Side-chain swaps in an antibody Fv against TusA

The starting design was an antibody Fv directed at the sulfurtransferase TusA from Alphaproteobacteria. All structures and binding outcomes here were computed, not measured.

Target sequence: MSVTKTLDLKGLKCPLPVLKTRKALTTLQPGDRLEVLTTDPMAAIDIPHFCNEAGHHLIESSTSDTEGTFLLEKGDR

Starting design: VH: QVQLVQSGAEVKKPGASVKVSCKAFGYLSLYTLAHWVRQAPGQGLEWVGWILPIYGTTNYAQKFQGRVTMTRDTSISTAYMELSRLRSDDTAVYYCAREDLDIIAMAIWGQGTMVTVSS VL: DIQMTQSPSSVSASVGDRVTIACRASESVSDDLNWYQQRPGKAPQLLIYAASNLLSGVPSRFSGSGSGTDFTLTINSLQPEDFATYYCQQDYSLPITFGGGTKLEIK

Computed backbone of the complex, before any changes:
Amino acid sequence: MSVTKTLDLKGLKCPLPVLKTRKALTTLQPGDRLEVLTTDPMAAIDIPHFCNEAGHHLIESSTSDTEGTFLLEKGDR
Amino acid sequence: QVQLVQSGAEVKKPGASVKVSCKAFGYLSLYTLAHWVRQAPGQGLEWVGWILPIYGTTNYAQKFQGRVTMTRDTSISTAYMELSRLRSDDTAVYYCAREDLDIIAMAIWGQGTMVTVSS
Amino acid sequence: DIQMTQSPSSVSASVGDRVTIACRASESVSDDLNWYQQRPGKAPQLLIYAASNLLSGVPSRFSGSGSGTDFTLTINSLQPEDFATYYCQQDYSLPITFGGGTKLEIK
């Protein structure tokens, strides 16, 4: 499983993680994978919700009160 | 196929406030920015700020900080911009513009709202 | 703030001509540069996003190039509907800023 890009958003607060994730996905092709690293617990709500709305796929995630890692796949729109 | 329809023209006196609305018809994600851009007669485009509809968070150009308030009502797909303590150099057409999900740019524009500030 | 400088401020050209409009940023904006067309009395319309991506429905005679600080909009074989004002705009950093515009007039 290869990652096309890793986006380090640790230290950023809502809504910046979801906005920067959205921007990064616009630079990718369908099927490309984006890893996103966060510390804001709101990212665990925003990133899955955005992906569902935009048709991107949340492949896996690992979240706690202080850290989050999200593996996303750019969907077809 | 998304359309943005703005409220009608306004004539105001210096010191007053104006609130412009921008209603979206069609689907737009709450995670896409709603921008406000103005254009004084015969002049170029000037960014006023944006609002992110999911949370109502805003970012304003420094020039407007303290005089502009952007809000939204997601239940009716409408964004608002209120500009207070108007002066004659606020006379401009005020546009709302929206990003689409895949495009980080102002892809969809309203028709504009003329605000005239005259003594 | 990142200042965007367009040149020329105006240009006269004939139908069928090739026109090039330049946009220079005061510091790098990567590929985060958009181009808009505004016809007299109308709202702006997006033509090109992320320096070189043509918006769906925009004629192929329009193209964008550049990265970093220097960007170019090119219109091949001008048509009557292309006589308008063109703006570049960066969205790399806040505040978002526009170029001063380039008015394209029929000769």

Residues are numbered sequentially along each chain. The Fv sat on a mostly helical face of the target. Heavy-chain Tyr31 lay against target Val18, Asp46, His49 and Phe50, while CDR-H2 covered the loop residues Cys14 and Pro15. Heavy-chain Glu99 formed a salt bridge with target Arg22, as did light-chain Asp32 with target Lys23.

Round 1. The predicted outcome for heavy-chain tyrosine 27 to histidine, compared with the starting design, was a wash. This CDR-H1 tyrosine had touched and hydrogen-bonded to target Glu53, whereas histidine found no lasting partner. The salt bridge from heavy-chain Asp102 to target Arg77 also disappeared, suggesting that neither link was essential. Tyrosine stayed.

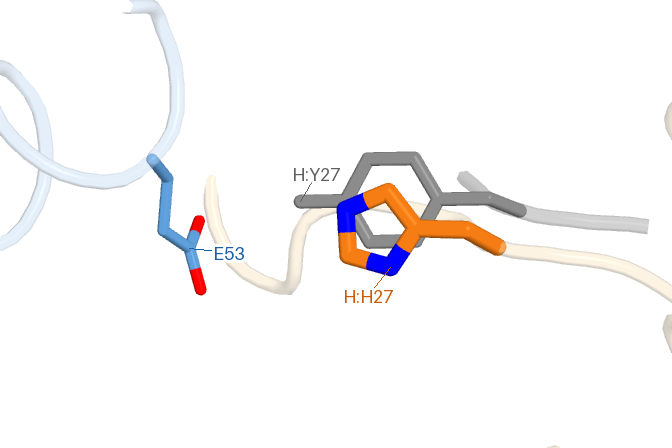
Heavy-chain tyrosine 27 (gray) to histidine (orange), with target Glu53 (blue). Each close-up shows one of several predicted models, with close polar atoms joined by dashes; the description keeps to bonds found in a majority of the models.

Round 2. Relative to the best design so far, heavy-chain isoleucine 104 to aspartate weakened the predicted association. In CDR-H3, isoleucine had rested against target Arg22, Lys23 and Thr26. The variant could not be placed reliably and was dropped. Despite the nearby positive charges, this spot probably suited a nonpolar group lying along the carbon portions of those side chains.

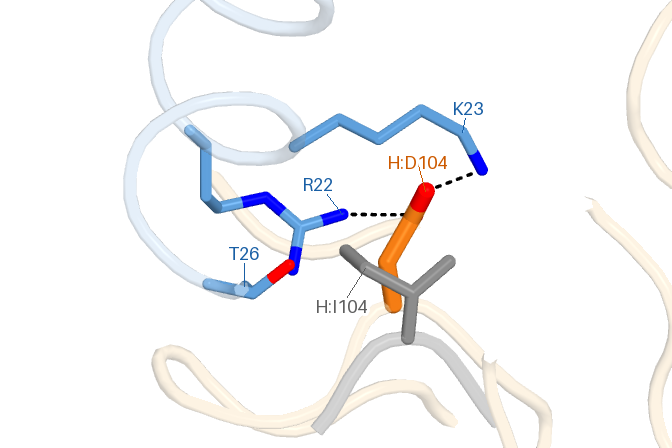
Heavy-chain isoleucine 104 to aspartate, with target Arg22, Lys23 and Thr26.

Round 3. Swapping heavy-chain tyrosine 31 to histidine rendered the Fv far less potent in predicted binding. Tyrosine had reached from CDR-H1 to target Val18 and Phe50 while hydrogen-bonding to Asp46 and His49. No dependable binding geometry emerged for histidine, whose smaller, more polar ring may have covered this partly hydrophobic patch poorly. Tyrosine was kept.

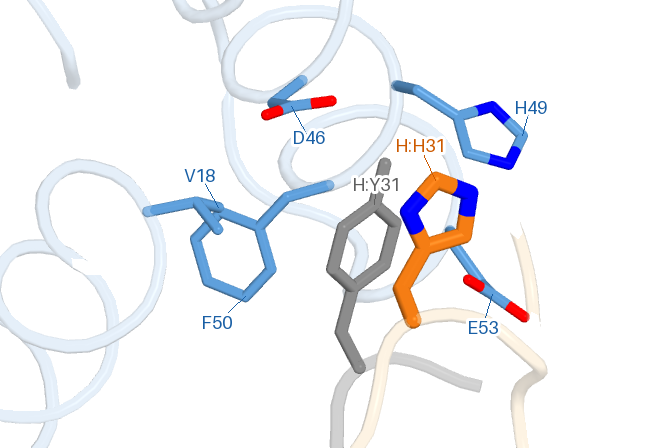
Heavy-chain tyrosine 31 to histidine, with target Val18, Asp46, His49, Phe50 and Glu53.

Round 4. Heavy-chain threonine 32 to tyrosine, set against the best design so far, came out worse in predicted binding. Both residues touched target Arg22 from CDR-H1, and light-chain Asp32 gained packing against target Lys23. However, heavy-chain Tyr31 and Leu101 lost touch with target Phe50 and Ala54, respectively. The larger ring may have displaced its neighbours, and it was discarded.

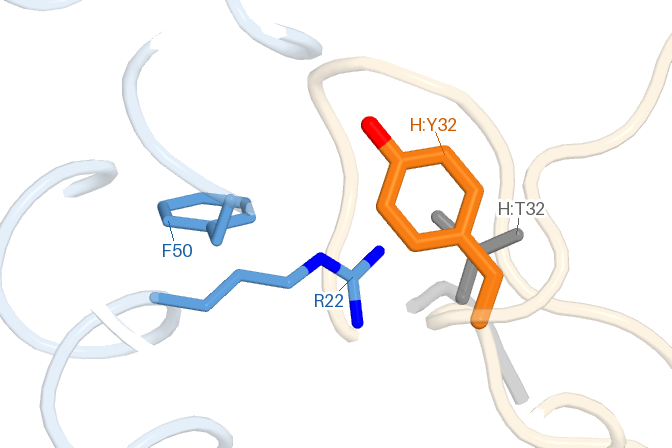
Heavy-chain threonine 32 to tyrosine, with target Arg22 and Phe50.

Round 5. Next to the best design so far, the heavy-chain threonine 32 to glutamate variant was predicted to bind far worse. Threonine had touched target Arg22, a plausible partner for an acid, yet the variant's placement was too uncertain to show any pairing. With both larger replacements faring poorly, space may have been limited. Threonine remained.

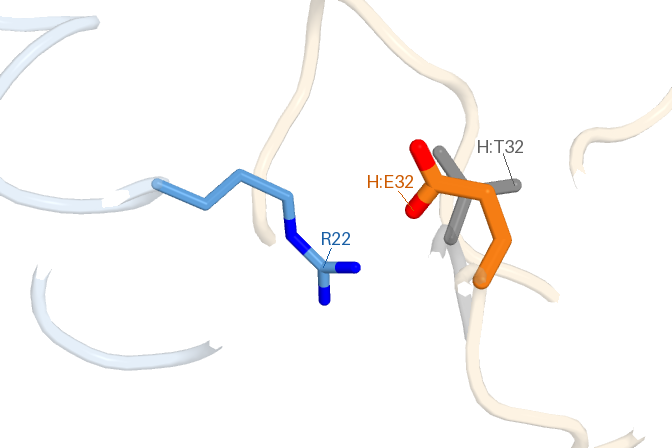
Heavy-chain threonine 32 to glutamate, with target Arg22.

Round 6. The heavy-chain aspartate 100 to leucine variant, versus the best design so far, was predicted to bind tighter. This CDR-H3 position kept its backbone hydrogen bond to target Arg22. Heavy-chain Leu101 gained contact with target Glu53, while heavy-chain Thr32 lost contact with Arg22. Leucine added no contact of its own, so it may have acted through loop shape. The swap was carried forward.

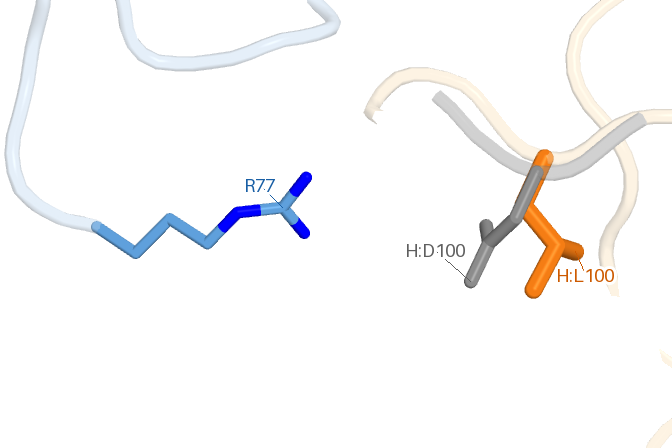
Heavy-chain aspartate 100 to leucine, with target Arg77.

Round 7. The computed binding outcome for heavy-chain tyrosine 55 to histidine, against the best design so far, was a large gain. This CDR-H2 residue still touched target Cys14, Met42 and Asp46 and hydrogen-bonded to Asp46, but left Pro15. Heavy-chain Leu33 and Trp50 now met target Leu19, while heavy-chain Tyr27 lost its packing against target Glu53 and heavy-chain Tyr31 its hydrogen bond to target His49. The smaller ring perhaps let the Fv settle differently. Histidine was adopted.

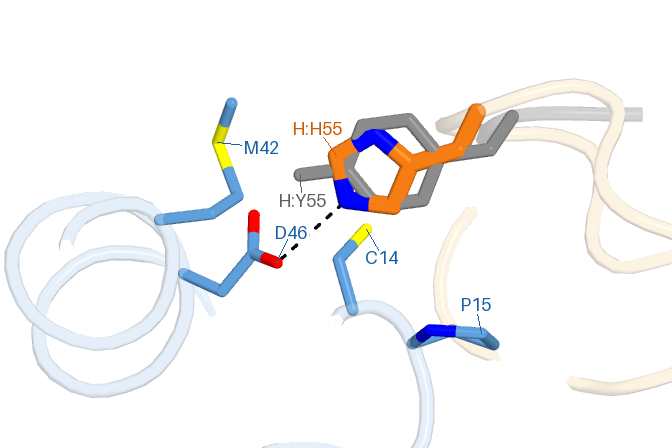
Heavy-chain tyrosine 55 to histidine, with target Cys14, Pro15, Met42 and Asp46.

Round 8. Relative to the best design so far, heavy-chain glutamate 99 to tyrosine greatly weakened the modelled association. CDR-H3 traded its salt bridge with target Arg22 for contact with Leu19. Heavy-chain Tyr31 gained a backbone hydrogen bond to target Arg22 but lost Val18, Phe50 and its hydrogen bond to Asp46. New packing at target Pro15 and Leu16 apparently could not make up for these losses, and glutamate stayed.

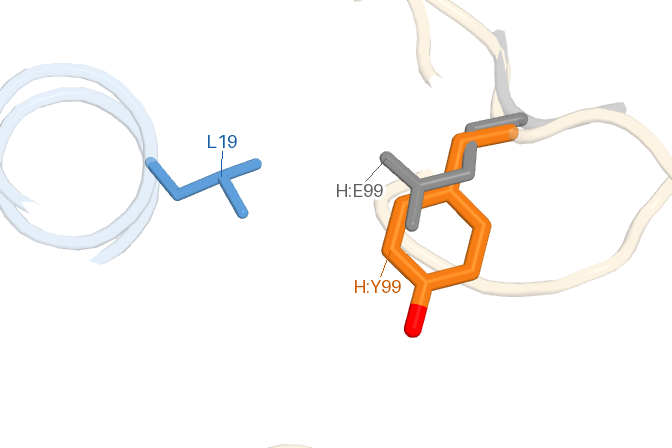
Heavy-chain glutamate 99 to tyrosine, with target Leu19 and the earlier binder superimposed on the new pose.

Round 9. Swapping heavy-chain threonine 57 to serine left predicted binding about as potent as in the best design so far. Either residue touched target Pro15 from CDR-H2, so threonine's extra methyl group seemed to contribute little. The swap was not retained.

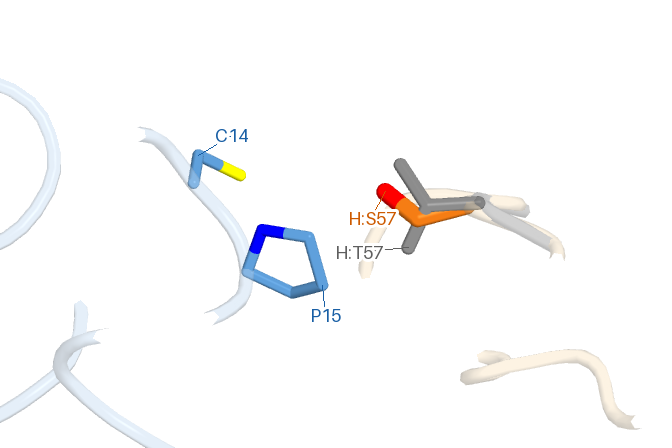
Heavy-chain threonine 57 to serine, with target Cys14 and Pro15.

Round 10. Heavy-chain tyrosine 31 to isoleucine, set against the best design so far, came out about equivalent in computed binding. Isoleucine still touched target Asp46, His49 and Phe50, giving up Val18 and the Asp46 hydrogen bond but adding a backbone hydrogen bond to Arg22. Several CDR-H2 contacts also shifted. Given histidine's earlier result here, hydrophobic bulk probably mattered more than a ring. Tyrosine remained.

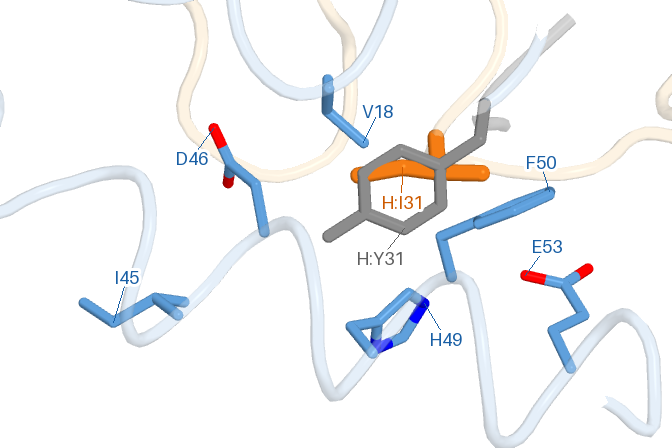
Heavy-chain tyrosine 31 to isoleucine, with target Val18, Ile45, Asp46, His49, Phe50 and Glu53.

Round 11. Next to the best design so far, the light-chain leucine 94 to aspartate variant was predicted to bind better. Neither residue at this CDR-L3 position touched the target persistently, so contacts did not explain the gain. Longer-range attraction to the target's basic residues was one possibility. Aspartate was carried forward.

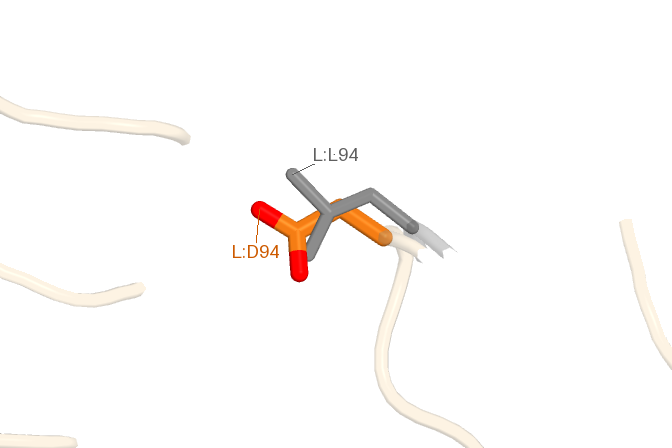
Light-chain leucine 94 to aspartate, with no target residue near enough to draw.

Round 12. The heavy-chain histidine 55 to tyrosine variant, versus the best design so far, was predicted to bind far more weakly. Both rings touched target Cys14, Met42 and Asp46 and hydrogen-bonded to Asp46, leaving the difference unexplained by contacts. The reversal nevertheless supported the preference seen in round 7, and histidine stayed.

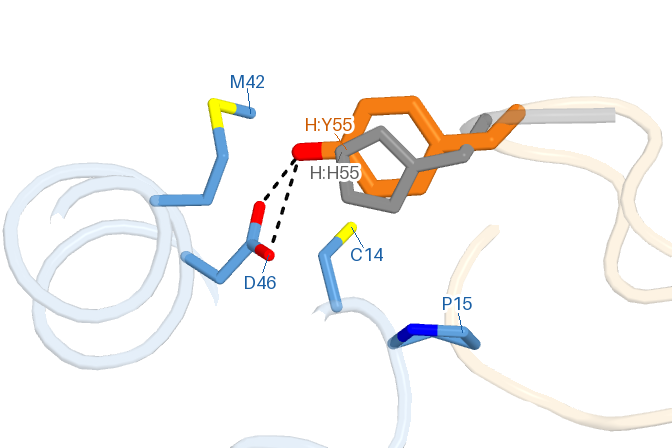
Heavy-chain histidine 55 to tyrosine, with target Cys14, Pro15, Met42 and Asp46.

Round 13. The predicted outcome for heavy-chain leucine 100 to glutamate, compared with the best design so far, was a wash. The backbone hydrogen bond to target Arg22 persisted. Since an acid did about as well as leucine, the gain in round 6 probably reflected something particular to aspartate, such as its short side chain, more than the removal of charge. Leucine was kept.

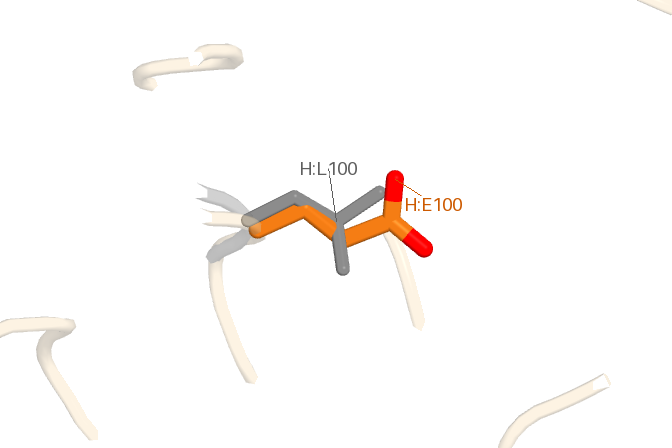
Heavy-chain leucine 100 to glutamate, with no target residue near enough to draw.

Round 14. Relative to the best design so far, heavy-chain leucine 33 to tryptophan sharply weakened the predicted association. This CDR-H1 position still touched target Leu19, but heavy-chain Trp50 no longer did, and light-chain Asp91 lost its backbone hydrogen bond to target Lys23. The bulky indole may have wedged the surfaces apart. Leucine remained.

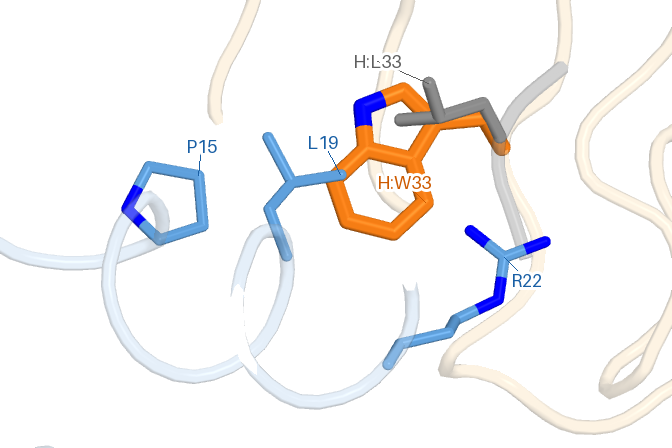
Heavy-chain leucine 33 to tryptophan, with target Pro15, Leu19 and Arg22.

Round 15. Swapping heavy-chain glutamate 99 to aspartate left predicted binding about as potent as in the best design so far. The shorter acid stopped packing against target Arg22 but kept the salt bridge. Hydrogen bonds from heavy-chain Tyr27 to target Glu53 and from the heavy-chain Leu101 backbone to Arg22 were lost. Alongside round 8, this suggested that charge mattered more than length. Glutamate stayed.

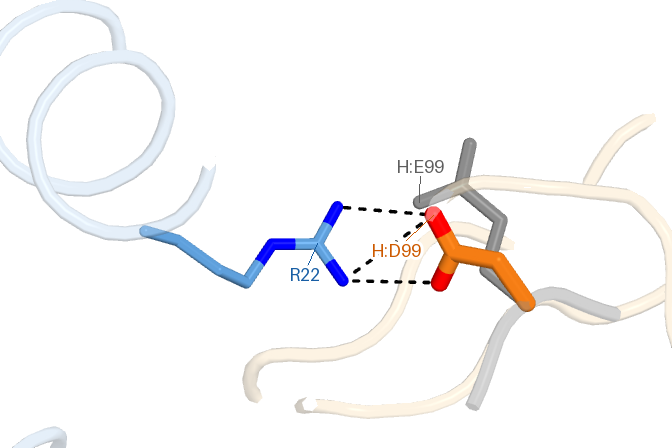
Heavy-chain glutamate 99 to aspartate, with target Arg22.

The best design overall combined heavy-chain aspartate 100 to leucine, heavy-chain tyrosine 55 to histidine and light-chain leucine 94 to aspartate. It was predicted to bind far better than the start, with a confidently modelled interface.

Final design: VH: QVQLVQSGAEVKKPGASVKVSCKAFGYLSLYTLAHWVRQAPGQGLEWVGWILPIHGTTNYAQKFQGRVTMTRDTSISTAYMELSRLRSDDTAVYYCARELLDIIAMAIWGQGTMVTVSS VL: DIQMTQSPSSVSASVGDRVTIACRASESVSDDLNWYQQRPGKAPQLLIYAASNLLSGVPSRFSGSGSGTDFTLTINSLQPEDFATYYCQQDYSDPITFGGGTKLEIK

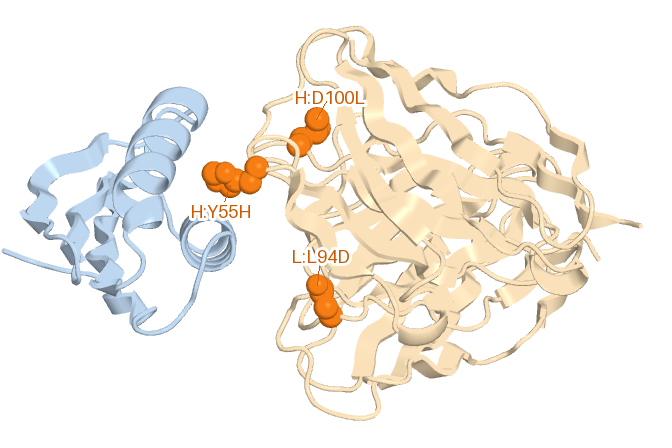
The final complex, with the target pale blue, the binder pale orange and side chains that differ from the start as orange spheres.

On this face of TusA, the predictions favored a heavy chain with histidine at 55 against target Cys14, Met42 and Asp46, and an acid at 99 paired with target Arg22. They also favored tyrosine or isoleucine at heavy-chain 31 over target His49 and Phe50, and isoleucine at heavy-chain 104 along target Arg22, Lys23 and Thr26. Leucine or glutamate suited heavy-chain 100, and aspartate helped at light-chain 94 without direct contact. Light-chain Asp32 and Asp91 paired with target Lys23, though neither was varied, while heavy-chain 27 and 57 tolerated conservative swaps.

In the heavy chain, the predictions disfavored larger residues at 32 and 33, histidine at 31, and tyrosine at 55 or 99. They also disfavored new acids at 32 or 104, where a nearby positive charge on the target was not enough to make a negative one useful.